# Side chains at a nanobody interface with CysO-cysteine peptidase

Our target was CysO-cysteine peptidase from Chloroflexota: MGHLDPETEPLDLTVEGARRILAHVQAEWPLEACGLLGGIGRRVLAVYPTRNELASPVRYRVHPEDLIRVIQELERQGWELVGIYHSHPHGPPAPSATDVAEAYYPEAVYVIAAPVHGEWRLRAFRIASGAVREVPIRLVE

The starting nanobody, numbered sequentially rather than by an antibody scheme, was: QVQLQESGGGLVQAGGSLRLSCAVSGINIKAYRYYWYRQAPGKQRELVAIIFSNGKLVYADSAKGRFTISRDNTKNTVYLQMDNLKPEDTAVYYCNAKRGKDNYWGQGTQVTVSS

Structure prediction before any mutation:
Amino acid sequence: MGHLDPETEPLDLTVEGARRILAHVQAEWPLEACGLLGGIGRRVLAVYPTRNELASPVRYRVHPEDLIRVIQELERQGWELVGIYHSHPHGPPAPSATDVAEAYYPEAVYVIAAPVHGEWRLRAFRIASGAVREVPIRLVE
Amino acid sequence: QVQLQESGGGLVQAGGSLRLSCAVSGINIKAYRYYWYRQAPGKQRELVAIIFSNGKLVYADSAKGRFTISRDNTKNTVYLQMDNLKPEDTAVYYCNAKRGKDNYWGQGTQVTVSS
């Protein structure tokens, strides 16, 4: 058994944060929802729902106005962009080829909400240099 | 050592244009995202534009249609072309480069737009 490996370090997401993500993605169904996760390191301290500029059930793009607003808020807080979430309303519960090609923040954790056996689930991934690696989500209080 | 040096600021009349330069050294210019920020006296610093490493561009509403961010990899320089300048564009403009934990800032260049 090894110590924590930075590549396998979990994403810490509060129960309330997870609820906020899931409420947002359900409210946008059948369109892809997206948003940003702010905080420090792998600890999410805030969930920022954003508009999907594409208004599409199969693609997402964080609206530029929302991206600018959230980045400025993170700078004011002294926080980082810890993650980016979006939904796959019709699955699969994993990044698409487009998600991989458009992962502009290799340091961020990408969280995908998708139905699995009729129930919305969150999965997290690192996406860098075309490679995808799943990251555990640790729900915290 | 990493350096970002802004230049091209100055005094200009409303309606005029300026091109700001951010000379980049000590890093691979293509591997980073670049931001232009500005800060007017007594105000919070605001984000103006982003260029991602793959060339994607994002603009704040205050900049859309008037400002253009670009990158010249052969000159190791990021630019902000500012057209149709207004007195409210008066600020110190900062270049910022980010990738992972790397977060580098320039010292800023003053832009003053007179009526």

Every structure and binding effect described here was predicted by computation, not measured.

## Trial 1: K101E

We begin in the binder's CDR3, where K101 formed a salt bridge with target E80. The mutation K101E reversed its charge and was predicted to be deleterious. The glutamate found no steady partner, and the likely trouble was placing one acid near another. The starting design remained the current lead.

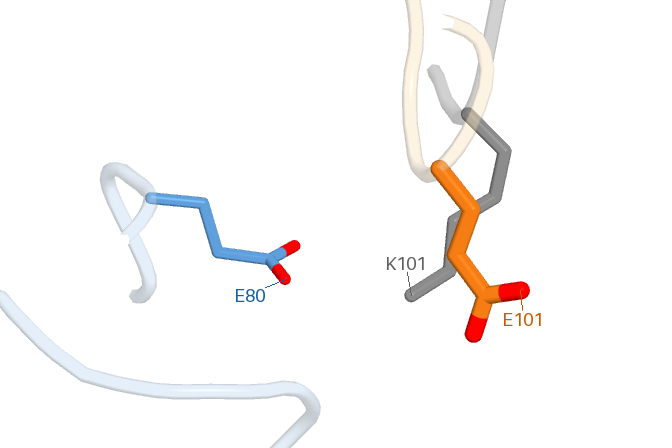
Binder K101E beside target E80, with the old side chain in gray, the new one in orange and the target in blue. Dashes in these pictures mark polar contacts in a single prediction; a bond that most other predictions lack is treated as absent in the text.

## Trial 2: F52I, K98N, R99K and G100R

In CDR2, F52I replaced a ring that rested against target Y104 and Y105. In CDR3, K98N replaced a lysine paired with target E75, R99K changed a residue without a steady contact, and G100R added a side chain where glycine grazed target E107.

The combination was computed to be favorable and became the current lead. I52 kept both tyrosine contacts, N98 lost the salt bridge, and K99 brushed target E107. R100 lay against E107, though near the target's positive R126, and binder framework residue W105 settled against target E75. The arginine may have helped, but no single mutation could be credited.

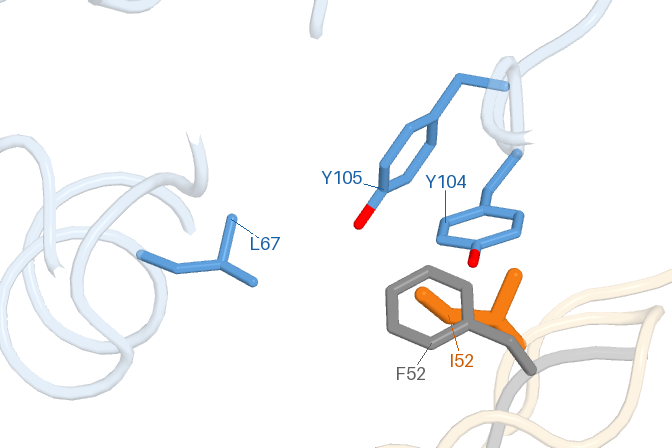
Binder F52I with target L67, Y104 and Y105.

## Trial 3: I52F

Next, I52F put phenylalanine back in CDR2, where isoleucine touched target Y104 and Y105. This was predicted to be beneficial, and it was carried forward with the three CDR3 mutations. F52 met the same tyrosines, while binder R100 gained a backbone hydrogen bond to target E107. A flat ring probably fitted those aromatic neighbors better than a branched chain, suggesting that the previous trial had gained despite F52I.

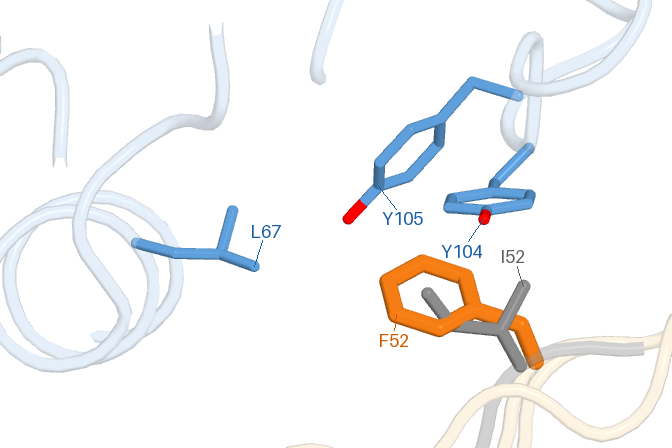
Binder I52F with target L67, Y104 and Y105.

## Trial 4: V58W

Farther along CDR2, V58 sat against P64, L67 and I68, a hydrophobic patch on a target helix. V58W put tryptophan there and was computed to be strongly unfavorable. The binder could no longer be placed reliably, so there were no new contacts to inspect. Presumably the double ring needed more room than the helix allowed.

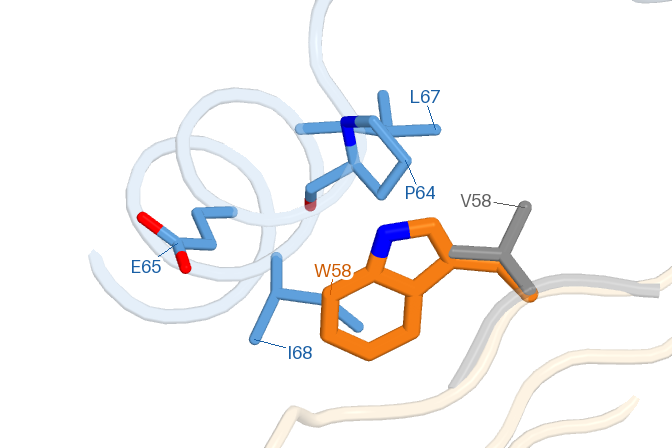
Binder V58W, laid onto the earlier design's pose, with target P64, E65, L67 and I68.

## Trial 5: K101R

Back in CDR3, K101 only grazed target E80 in the current lead. K101R kept the positive charge on a longer side chain. It was predicted to be neutral, and lysine stayed. Arginine did lie against E80 and form a salt bridge, but the cost of shedding water and immobilizing a flexible chain may have canceled the attraction.

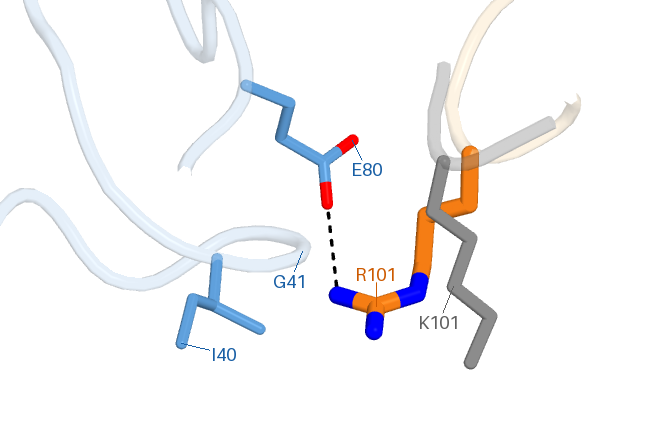
Binder K101R with target I40, G41 and E80.

## Trial 6: R33T, N54W, V58F and R100H

This trial involved all three CDRs. In CDR1, R33T replaced an arginine that touched target Y105 and formed a salt bridge with E107. In CDR2, N54W changed a neighbor of target Y104, and V58F changed the valine on the helical patch. In CDR3, R100H replaced the other arginine at target E107.

Together they were predicted to be severely deleterious, and no dependable binding arrangement emerged. Crowding at binder positions 54 and 58 was plausible, as was the loss of positive charge near target E107, but these effects could not be separated.

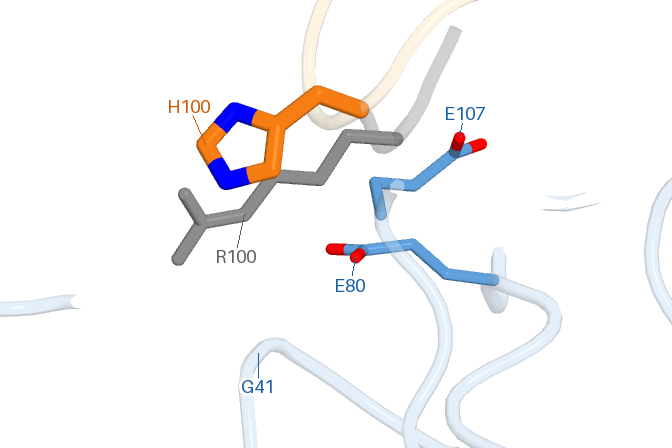
Binder R100H, laid onto the earlier design's pose, with target G41, E80 and E107.

## Trial 7: Y59F

Y59, in CDR2, made only glancing contact with target I68. Removing its hydroxyl through Y59F was computed to be neutral, leaving the current lead in place. F59 skimmed target P64, E65 and I68, so the hydroxyl apparently contributed little to the interface.

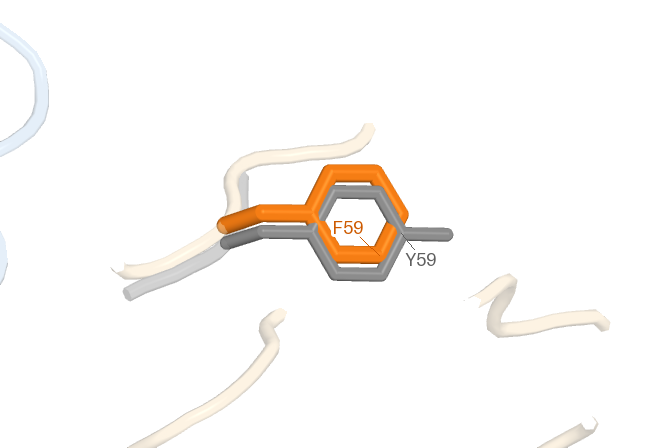
Binder Y59F, with no target residue close enough to be drawn.

## Trial 8: V58L

What about leucine where binder V58 met target P64, L67 and I68? V58L added one carbon and moved the branch point outward. It was computed to be unfavorable and was not kept. Leucine touched the same three residues, so the contacts alone did not explain the result. Perhaps the shorter valine fitted with less strain.

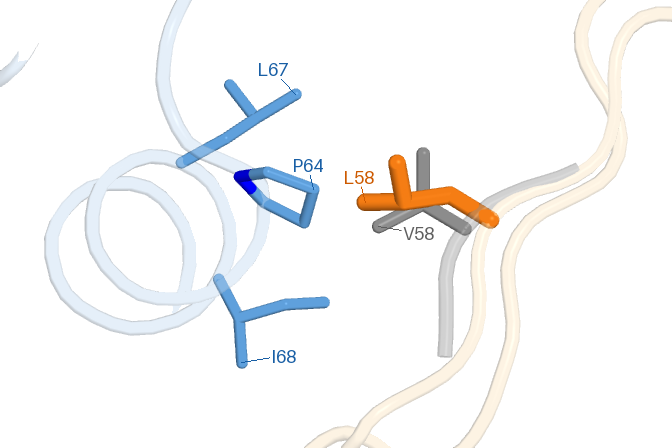
Binder V58L with target P64, L67 and I68.

## Trial 9: F52W, N54S, Y59M and R100N

In CDR2, F52W enlarged the ring against target Y104 and Y105, N54S shortened another neighbor of Y104, and Y59M changed the residue skimming target I68. In CDR3, R100N replaced the arginine lying along target E107.

This set was predicted to be strongly deleterious. W52 touched target L67, L81 and Y105 but left Y104, and binder R33 no longer rested on Y105. N100 merely brushed target E80 and E107, and M59 still skimmed I68. Binder S54 stayed against target Y104 and hydrogen-bonded to its backbone, while binder S53 bonded to E107. Those new bonds seemingly could not offset the disturbed packing, although the blame could not be assigned to one mutation.

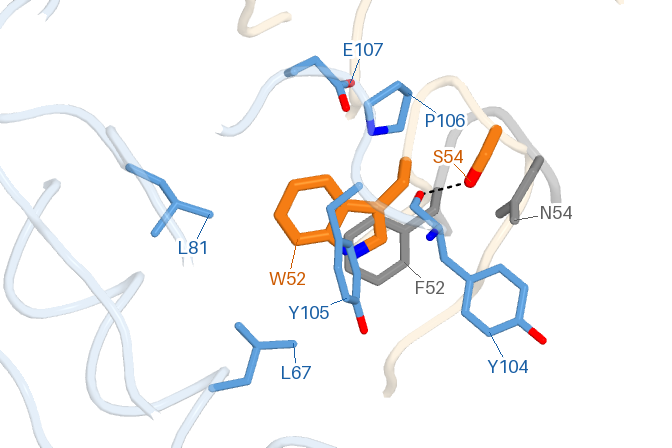
Binder F52W and N54S with target L67, L81, Y104, Y105, P106 and E107.

## Trial 10: N54R

N54R put a long, positive side chain in CDR2, where asparagine leaned on target Y104. The change was computed to be highly unfavorable. R54 kept that contact and hydrogen-bonded to the backbone of target A101 and A103, but binder R100 lost its backbone bond to target E107. Accommodating the arginine may have shifted the binder enough to disturb another loop.

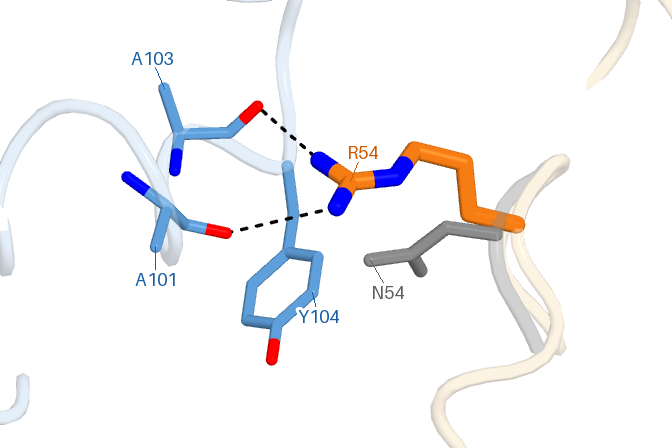
Binder N54R with target A101, A103 and Y104.

## Trial 11: V58D

We return to the CDR2 valine on target P64, L67 and I68. V58D introduced an acid of similar size and was predicted to be severely deleterious. D58 formed a salt bridge with target R61 and still touched L67, as binder I50 now did too, but it lost P64 and I68. An ion pair was probably poor compensation for putting a charge against a hydrophobic surface.

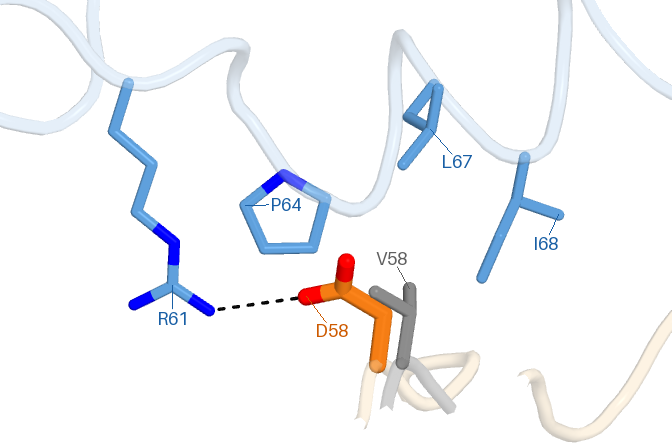
Binder V58D with target R61, P64, L67 and I68.

## Trial 12: K56Y

K56, also in CDR2, rested on target Y104, and in the starting design it had been close to the target's positive R61. K56Y exchanged its charge for an aromatic ring.

The mutation was computed to be favorable, and this variant became the current lead. Y56 stayed against target Y104, while binder R33 gained a hydrogen bond to target Y105 and binder F52 reached target L67. The ring may have seated the loop more snugly, and removing a positive charge from R61's neighborhood may also have helped.

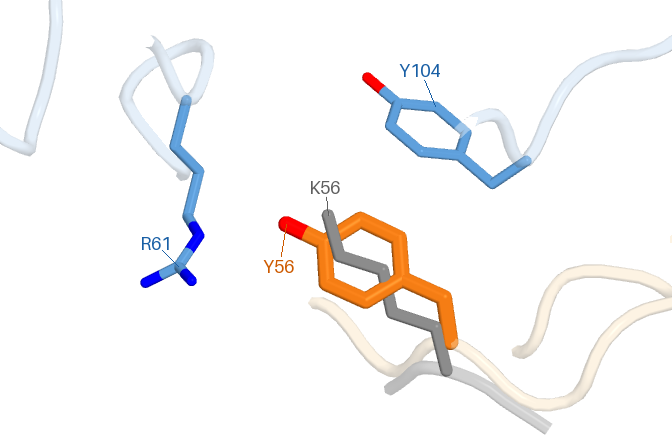
Binder K56Y with target R61 and Y104.

## Trial 13: V58I

V58I preserved valine's branching and added one carbon where CDR2 met target P64, L67 and I68. It was predicted to be deleterious, so valine stayed. Isoleucine retained all three contacts, but binder R33 lost its hydrogen bond to target Y105. As with leucine, a little extra bulk may have compromised a close fit.

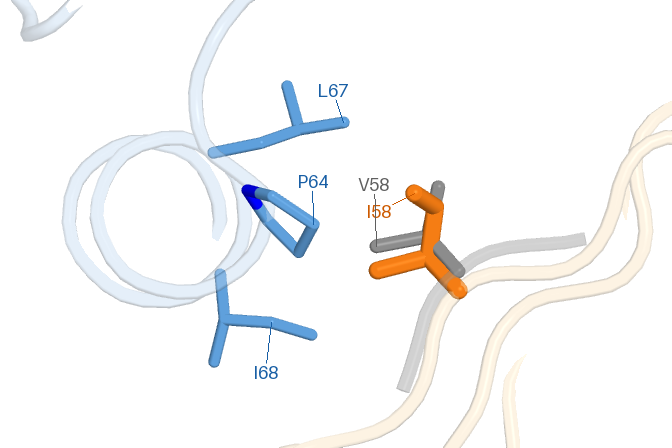
Binder V58I with target P64, L67 and I68.

## Trial 14: K30R, Y56K, N98K and R100K

K30R changed a CDR1 residue with no steady partner, and Y56K replaced the CDR2 ring on target Y104. In CDR3, N98K changed a residue grazing target Y105, and R100K swapped the arginine at target E107 for lysine.

The group was computed to be strongly unfavorable. R30 remained unengaged, K56 touched target Y104, K98 recovered the salt bridge to target E75, and K100 preserved the contacts with target E107. However, binder R33 lost its hydrogen bond to target Y105, and binder F52 left target L67. Undoing K56Y probably accounted for part of the drop, but the contacts did not explain its full size.

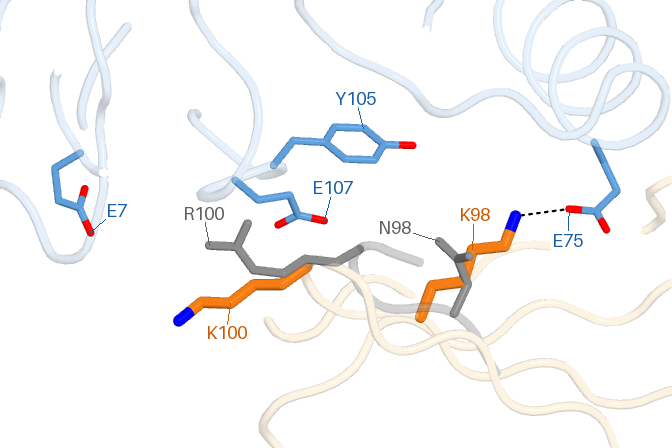
Binder R100K and N98K with target E7, E75, Y105 and E107.

## Trial 15: Y56I

With Y56I, a branched aliphatic chain replaced the CDR2 tyrosine lying against target Y104. This was predicted to be highly deleterious. The binder adopted a different pose, in which I56 touched target I71 and L81. Tyrosine and lysine had both reached Y104, so the shorter isoleucine may have lacked the reach or shape to support that arrangement.

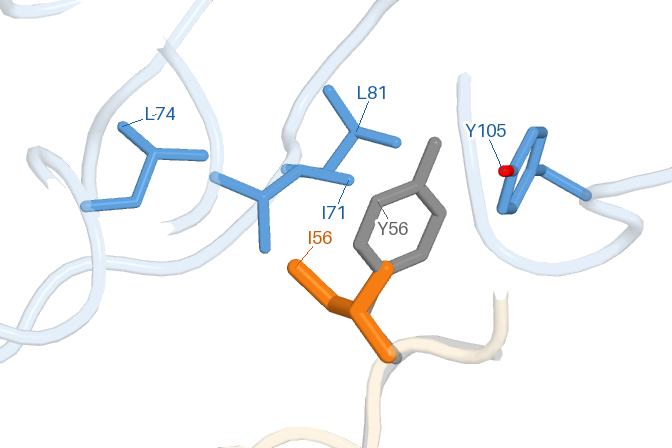
Binder Y56I, with the old binder laid onto the new pose, beside target I71, L74, L81 and Y105.

## Trial 16: N54F

In the current lead, CDR2 residue N54 touched target Y104 and hydrogen-bonded to the backbone of target A103. N54F traded its amide for a phenyl ring and was computed to be very unfavorable. The binder's placement became uncertain. Phenylalanine could not supply a side-chain hydrogen bond, but arginine had made backbone bonds and also fared poorly, so excess size was the likelier common cause.

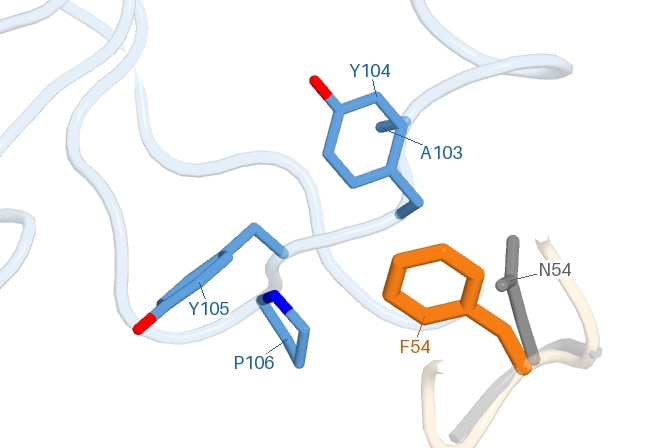
Binder N54F, laid onto the earlier design's pose, with target A103, Y104, Y105 and P106.

## What the predictions favored

The best design in the series came from trial 12 and carried K56Y, K98N, R99K and G100R. It was computed to be far more favorable than the start, with a confidently predicted interface.

Its sequence was: QVQLQESGGGLVQAGGSLRLSCAVSGINIKAYRYYWYRQAPGKQRELVAIIFSNGYLVYADSAKGRFTISRDNTKNTVYLQMDNLKPEDTAVYYCNANKRKDNYWGQGTQVTVSS

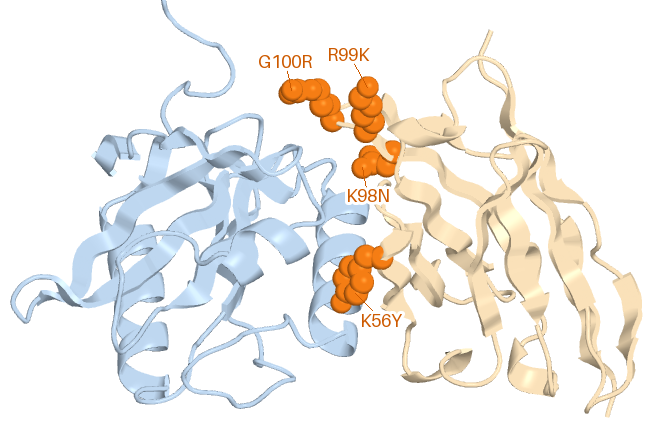
The whole final complex, with the target in pale blue, the binder in pale orange and side chains that differ from the start as orange spheres.

So what did this target want? Around its loop residues Y104 and Y105, the predictions favored aromatic binder residues, F52 and Y56, alongside a compact, polar N54. At target E107, they favored a design presenting R33 and R100, although neither arginine was varied alone.

On the target's helical patch, binder V58 outperformed both larger and charged replacements. Binder Y35, L47 and I50 extended the packing across target I68, I71 and Q72, and framework residues R45 and W105 met target E75, though none of these five was varied.

The predictions argued against bulk at binder positions 54 and 58, isoleucine at 52 or 56, and an acid at 58 or 101. Above all, they favored preserving the close fit of CDR2 over adding a salt bridge or hydrogen bond at its expense.